Scientist: A lone tryptophan stands out on the beta strands at this site. The target is a RusA family crossover junction endodeoxyribonuclease from Actinomycetes, and the binder is a nanobody.

The target sequence is: MTSLWVPGHPAPQGSKRHIGGGRMIESSKALKPWRSLVALRARAAGFNLAPGPVAVSTEFVLRRPASAPKTSHVHAIRRPDVDKLVRAILDALTGIAYVDDSQVTHLYAGKRLAVSGEPSGALITVRSLA

The starting nanobody is: QVQLVESGGGLVQPGGSLRLSCAASGFTFSYALMNWYRQVPGQGLEWVTSIYSGGSTAYADSVKGRFTVSRDNPKSTVSLQMNSLKPEDTGVYYCMAQTPFPEDHTHWGQGTQVTVSS

The two are predicted to dock like this:
């Protein structure tokens, strides 16, 4: 079981927009830099390709909007959607923690707002189930 | 079943030191993101420091150089050494664990009072 903290601003994957001519592009311009950072940190952390089923846990700490109250227990109930944040992580780990994300049989995820001053990022954990 | 128990708070004069401790149980400690937050009187909750599962640390600007966070994975404890304390450091200090895998992804201690006053 290997756990990794990736500092940065988690970006969603799968948000598309039309640009004319029947074409669609990924709405988040931050996606590729974020996925590259996740992959780089995962290689450095020594994730191994799992031969069989894995469980993946992704815990996101998102930047606190300036309008959010400073009280505890402010939930992250706005975009980005947690499933789109997860999609970016699962694709970034392909070829590093597993050959194909179809090997992911158990998926756990959460998102929260950073407390005032707290760095944003993602806590990523992979556990072999074999 | 997750339990976080803070200790080491108290009353101290400006310029003094305290060492806070947080004893953890009910989860795999070495994989958790461990955090210290403080509730400052008249202000909101603010982040103080984090220590990540790989052992790297981050500090709020207001405490850099004065506070040192450490973790002891075999003993399932995180500690906060607070030096050169100022009246602005007064507040309730909370230990928080963000754990991988299910149920509550965050767990909070009950807090320990730190008072810096003459």
């Amino acid at each position: 079981m290997t756990s990794l903290w990736v500092p940065g601003h988690p970006a969603p994957q799968g948000s598309k927009r039309h640009i004319g001519g029947g074409r669609m592009i990924e709405s988040s311009k931050a996606l590729k830099p974020w996925r590259s950072l996740v992959a780089l940190r995962a290689r450095a952390a020594g994730f191994n390709l799992a031969p069989g089923p894995v469980a993946v846990s992704t815990e996101f700490v998102l930047r606190r909007p300036a309008s959010a109250p400073k009280t505890s227990h402010v939930h992250a109930i706005r975009r980005p959607d947690v499933d789109k944040l997860v999609r970016a992580i699962l694709d970034a780990l392909t070829g590093i923690a597993y050959v194909d994300d179809s090997q992911v049989t158990h998926l756990y995820a959460g998102k929260r707002l950073a407390v005032s001053g707290e760095p944003s990022g993602a806590l990523i954990t992979v556990r072999s189930l074999a | 079943q997750v339990q976080l128990v803070e200790s080491g708070g108290g009353l101290v004069q400006p310029g003094g030191s305290l060492r806070l401790s947080c004893a953890a149980s009910g989860f795999t400690f070495s994989y958790a993101l461990m955090n210290w937050y403080r509730q400052v009187p008249g202000q909101g909750l603010e982040w103080v420091t984090s220590i990540y599962s790989g052992g790297s640390t981050a500090y709020a600007d207001s405490v850099k150089g004065r506070f040192t966070v450490s973790r002891d994975n075999p003993k399932s404890t995180v500690s906060l050494q607070m030096n050169s304390l100022k009246p602005e450091d007064t507040g309730v200090y909370y230990c928080m664990a963000q754990t991988p895998f299910p149920e509550d992804h965050t767990h909070w201690g009950q807090g320990t009072q730190v008072t810096v006053s003459s």

Colleague: Every structure and every effect on binding here comes from computation, with nothing measured. Numbering is sequential along each chain, without an antibody scheme. Each step mutates the reference, meaning the best design so far, and is compared with it.

Scientist: What happens with p.Tyr52Ser in CDR2 and p.Gln98Ile in CDR3?

Colleague: Predicted affinity decreases sharply. In the reference, binder Tyr52 rests against target Trp5, while binder Gln98 contacts target Glu59 and hydrogen-bonds to target Arg112. The mutant has no reliable placement, so I can only infer that giving up both a ring and a polar amide is costly.

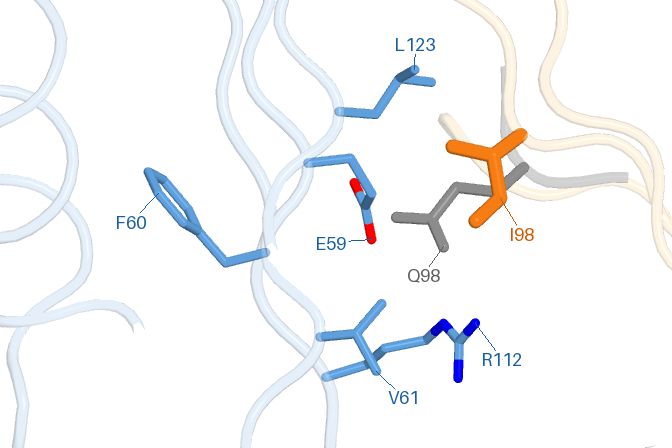
The site of p.Gln98Ile with target Glu59 and Arg112; close-ups show the old side chain in gray, the new in orange and target residues in blue. These views use one predicted model apiece and draw its polar contacts as dashes; the discussion ignores those that don't recur across predictions.

Scientist: And p.Tyr52Phe and p.Ser53Thr in CDR2, with p.Thr106Ser in CDR3?

Colleague: Predicted affinity is essentially unchanged, so the reference stays. Binder Phe52 still lies against target Trp5, suggesting that the hydroxyl is dispensable here. Binder Thr53 sits more closely against target Ser3 than serine does, and either residue at 106 only grazes target Arg112.

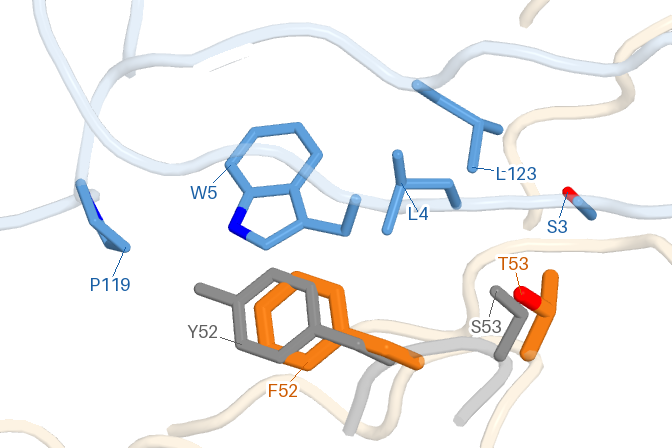
Mutations p.Tyr52Phe and p.Ser53Thr with target Ser3, Trp5 and Leu123.

Scientist: How about p.Ser50Lys in CDR2 with p.Phe101Tyr in CDR3?

Colleague: That is a predicted loss. Binder Phe101 nestles among target Met1, Ala55, Ser57, Tyr108, Thr125 and Arg127, whereas tyrosine finds no lasting contact. Binder Lys50 adds a salt bridge to target Glu118, and binder Leu33 reaches target Leu123. However, binder Leu45 leaves target Val115 and binder Gln98 leaves target Glu59. The interface appears to shift, and either mutation could be responsible.

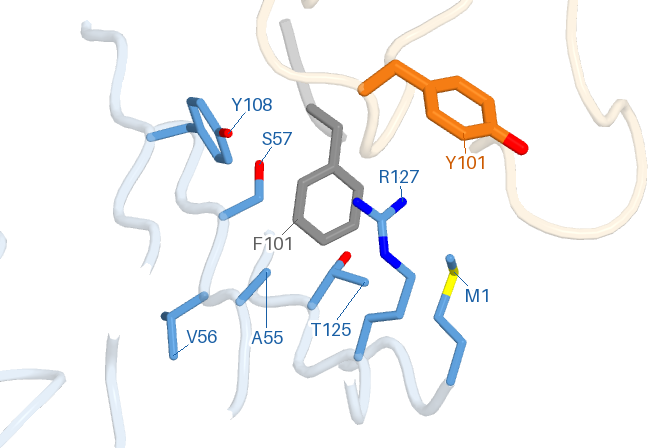
Mutation p.Phe101Tyr with target Ala55, Ser57 and Tyr108.

Scientist: What about p.Tyr31Asp in CDR1, together with p.Tyr52Glu and p.Phe101Gly?

Colleague: The predicted loss is large, and no dependable complex emerges. The binder gives up Tyr31 against target Met1, Tyr52 against target Trp5, and the Phe101 ring. Carboxylates and glycine are probably poor cover for these surfaces, though I cannot apportion the damage.

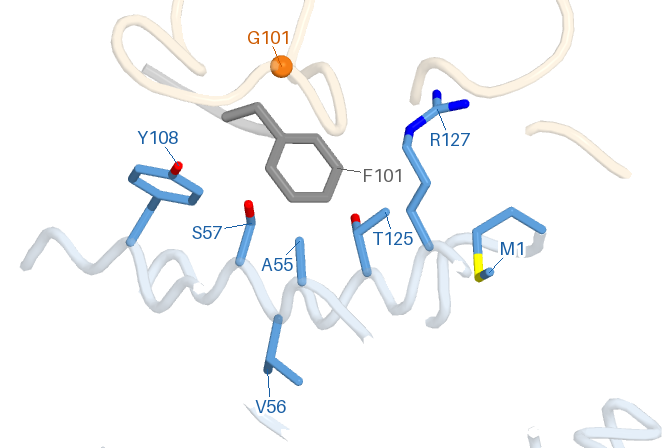
Mutation p.Phe101Gly with target Met1, Tyr108 and Arg127.

Scientist: What does p.Tyr52Ser do alone?

Colleague: Predicted affinity decreases. Serine hardly reaches target Trp5, which supports the idea that the broad indole needs a ring beside it. The loss is milder than in the first step, so p.Gln98Ile probably adds harm of its own there.

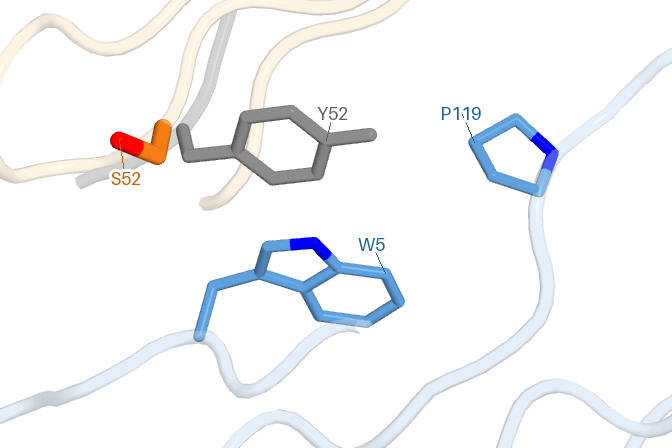
Mutation p.Tyr52Ser with target Trp5 and Pro119.

Scientist: And p.Asn35Ser in CDR1 with p.Ser53Gln?

Colleague: Predicted affinity holds level, and neither is kept. Binder Asn35 only brushes target Arg112 and Glu118, so there is little to lose when serine falls out of contact. Binder Gln53 leans on target Ser3, as threonine does, again without evident benefit.

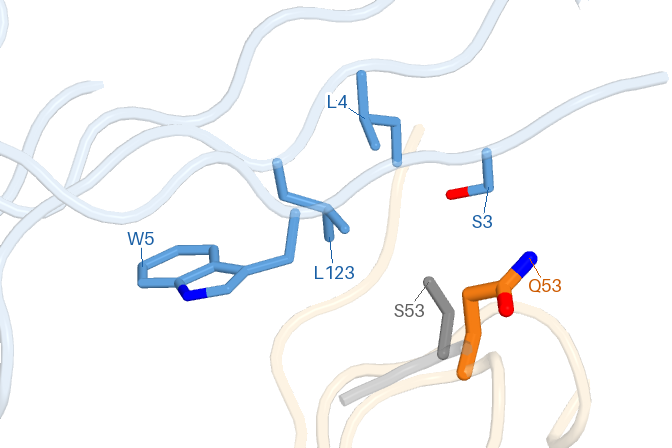
Mutation p.Ser53Gln with target Ser3, Leu4 and Trp5.

Scientist: What comes of p.Pro100Asp with p.Phe101Tyr, both in CDR3?

Colleague: A steep predicted loss, with no trustworthy binding geometry. In the reference, binder Pro100 sits against target Thr125. Aspartate adds charge and removes proline's backbone restraint, which may unsettle the loop, but the accompanying tyrosine prevents a separate verdict.

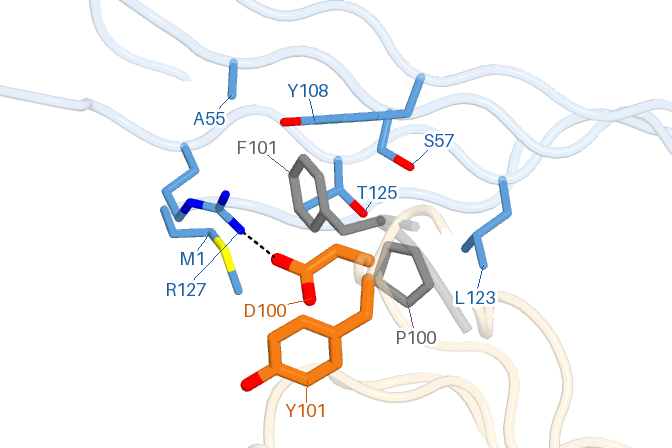
Mutations p.Pro100Asp and p.Phe101Tyr with target Tyr108, Leu123 and Thr125.

Scientist: Further along CDR3, how does p.His105Phe fare?

Colleague: There is no appreciable predicted change, so the starting design remains the reference. Binder His105 hydrogen-bonds to target Glu59. Phenylalanine cannot, but it spreads over target Glu59, Gly110 and Arg112. The wider packing may roughly repay the missing bond.

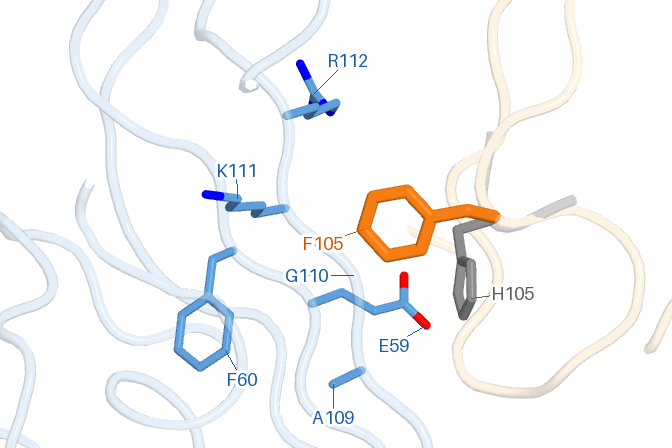
Mutation p.His105Phe with target Glu59, Gly110 and Arg112.

Scientist: What about p.Tyr31Trp and p.Leu33Gly in CDR1?

Colleague: Together they decrease predicted affinity. Binder Trp31 keeps the contact with target Met1 and adds target Arg127, while binder Phe101 picks up target Val56. But binder Leu33 lies against target Trp5, and glycine has no side chain to do so. That gap, or a looser backbone, may outweigh the additions.

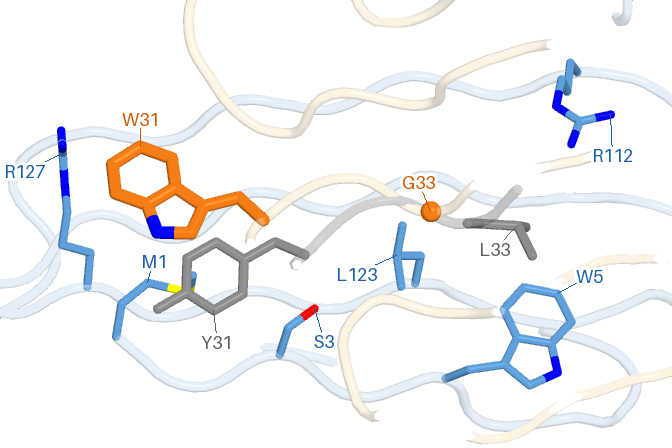
Mutations p.Tyr31Trp and p.Leu33Gly with target Met1, Trp5 and Arg127.

Scientist: And p.Phe101Ser by itself?

Colleague: Predicted affinity increases, and this becomes the reference. The binder loses the ring's extensive packing and the backbone hydrogen bond to target Ser57, while serine merely skims target Glu59. The contacts do not explain the gain. It does caution against blaming earlier losses simply on the missing Phe101.

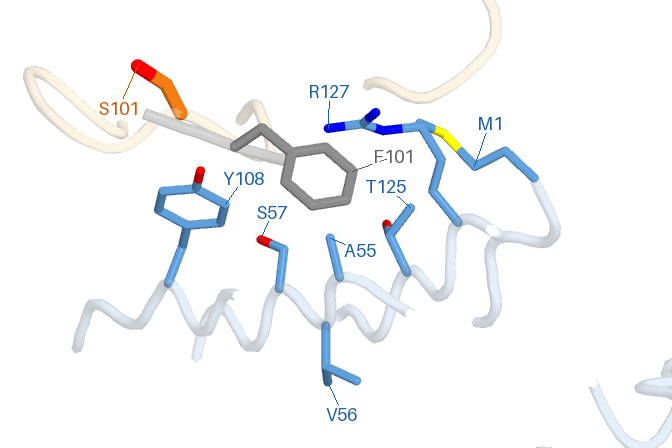
Mutation p.Phe101Ser with target Ser57, Tyr108 and Thr125.

Scientist: From there, what does p.Asn35Tyr do?

Colleague: It brings a large predicted loss. Binder Asn35 has only a glancing contact with target Glu118, and with tyrosine the nanobody cannot be placed convincingly. Since serine is tolerated here in an earlier pair, a bulky ring may simply lack room.

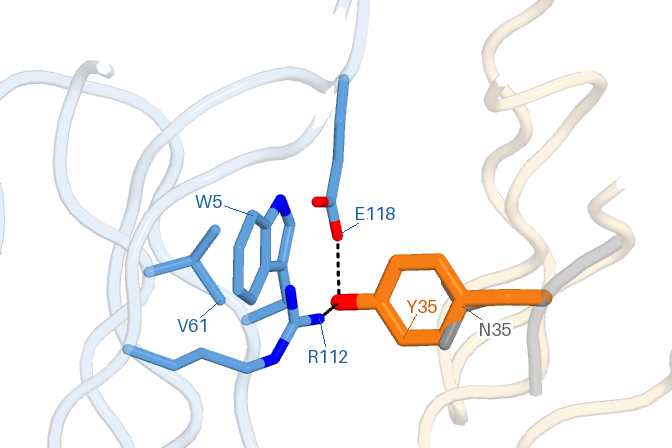
Mutation p.Asn35Tyr with target Trp5, Arg112 and Glu118.

Scientist: How about p.Leu33Pro with p.His105Phe?

Colleague: This step gives a predicted gain, and both mutations carry forward. Binder position 33 trades target Trp5 for target Leu123, a suitable nonpolar partner for proline. Binder Phe105 gives up histidine's hydrogen bond and lies across target Thr58, Glu59, Tyr108, Ala109 and Gly110.

Elsewhere, binder Gln98 switches its hydrogen bond from target Arg112 to Glu59. Hydrogen bonds from binder Tyr52 to target Trp5 and from binder Ser53 to target Ser3 disappear. Because p.His105Phe is neutral in the starting design, the gain may depend on proline, on the pairing or on the Ser101 background.

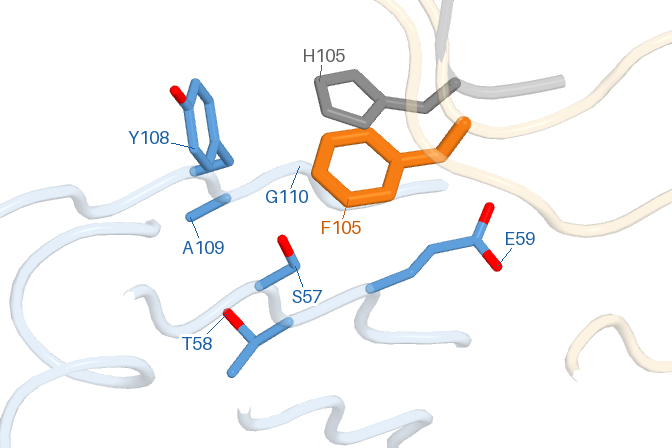
Mutation p.His105Phe with target Glu59, Tyr108, Ala109 and Gly110.

Scientist: What follows from p.Ser101Phe with p.Pro102Glu in CDR3?

Colleague: Predicted affinity increases, making this the reference. The restored binder Phe101 regains its old partners, adds target Val56 and recovers the backbone hydrogen bond to target Ser57. Binder Pro100 meets target Thr125 again, and binder Tyr52 recovers its bond to target Trp5. Neither proline nor glutamate at 102 holds a contact in this comparison. The ring's value may depend on its surroundings, perhaps a loop freed of that proline, but the two mutations are not separated.

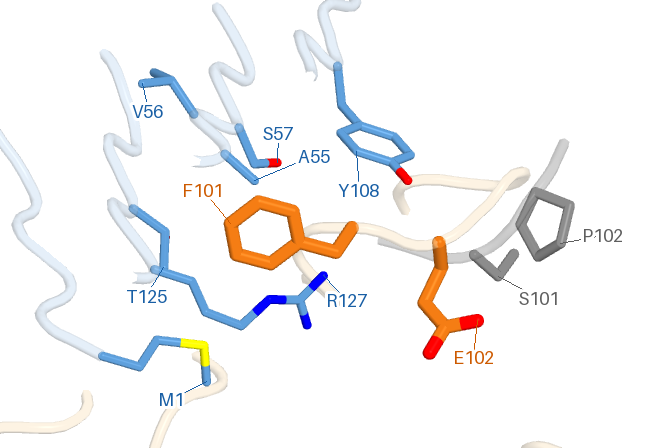
Mutations p.Ser101Phe and p.Pro102Glu with target Val56, Ser57 and Tyr108, the old binder superimposed on the new pose.

Scientist: And p.Ala58Val in CDR2, with p.Thr99Val and p.Asp104Glu in CDR3?

Colleague: The result is a predicted gain, and all three join the reference. Binder Val58 just reaches target Pro119, which alanine does not. Binder positions 99 and 104 have no persistent contact before or after, so the contacts leave this gain largely unexplained.

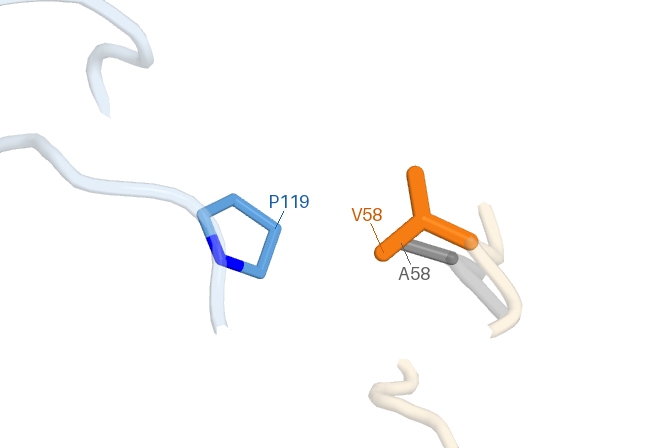
Mutation p.Ala58Val with target Pro119.

Scientist: What happens with p.Tyr31Gly and p.Phe101His?

Colleague: Predicted affinity decreases, and the reference stands. Binder Tyr31 covers target Met1 and makes a backbone hydrogen bond to target Ser3, whereas glycine retains only a faint touch on that serine. Binder His101 holds none of phenylalanine's contacts, perhaps because its more polar ring suits that patch less well. Either mutation could contribute.

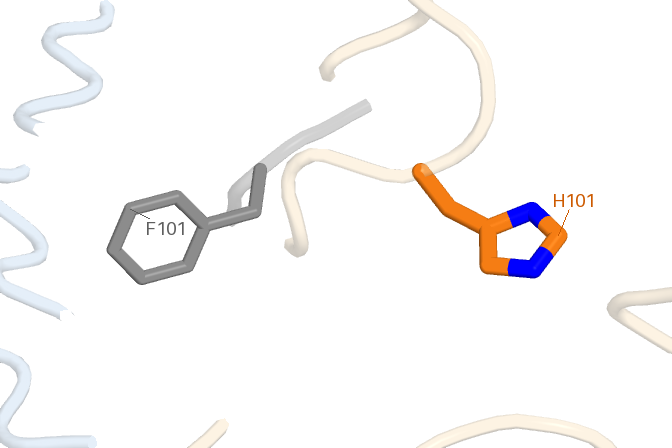
Mutation p.Phe101His, the old binder superimposed on the new pose, with no target residue near enough to draw.

Scientist: Which design is best overall?

Colleague: The one carrying p.Leu33Pro, p.Ala58Val, p.Thr99Val, p.Pro102Glu, p.Asp104Glu and p.His105Phe, with Phe101 restored. Its predicted gain over the start is large, and its interface is modelled with confidence.

Its sequence is: QVQLVESGGGLVQPGGSLRLSCAASGFTFSYAPMNWYRQVPGQGLEWVTSIYSGGSTVYADSVKGRFTVSRDNPKSTVSLQMNSLKPEDTGVYYCMAQVPFEEEFTHWGQGTQVTVSS

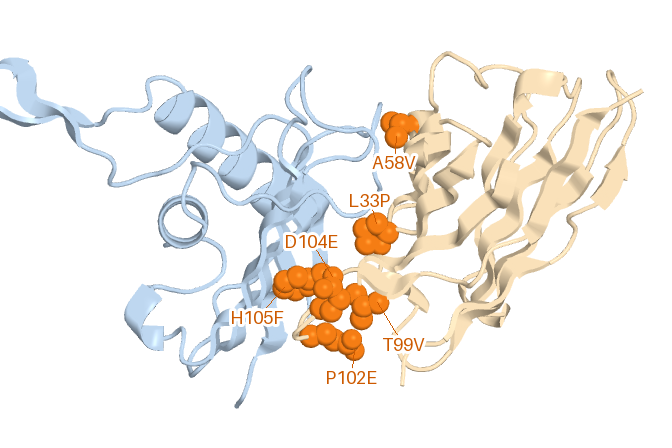
The whole final complex, with the target pale blue, the binder pale orange and side chains that differ from the start as orange spheres.

Scientist: So what does this target want from a binder?

Colleague: The predictions favor rings laid across its strands. The clearest case is an aromatic residue at binder position 52 against target Trp5. The best design also sets Tyr31 against target Met1, Pro33 against target Leu123, Pro100 against target Thr125, and both Phe101 and Phe105 against target Tyr108. Position 101 depends on context, since serine is favored over phenylalanine in the starting background.

For polar contacts, binder Gln98 hydrogen-bonds to target Glu59 and binder Tyr37 to target Glu118. That tyrosine and the binder's Leu45 and Trp47 hold the target loop from Val115 to Pro119, although no step tests these framework residues.

The predictions disfavor serine at binder position 52 and a bulky tyrosine at 35. Less certainly, because the evidence comes from combinations, they disfavor glycine at 31 or 33, acidic residues at 31, 52 or 100, isoleucine at 98, and tyrosine or histidine at 101. They favor side chains that fit together across the whole site, and an extra contact, even a salt bridge, does not guarantee a predicted gain.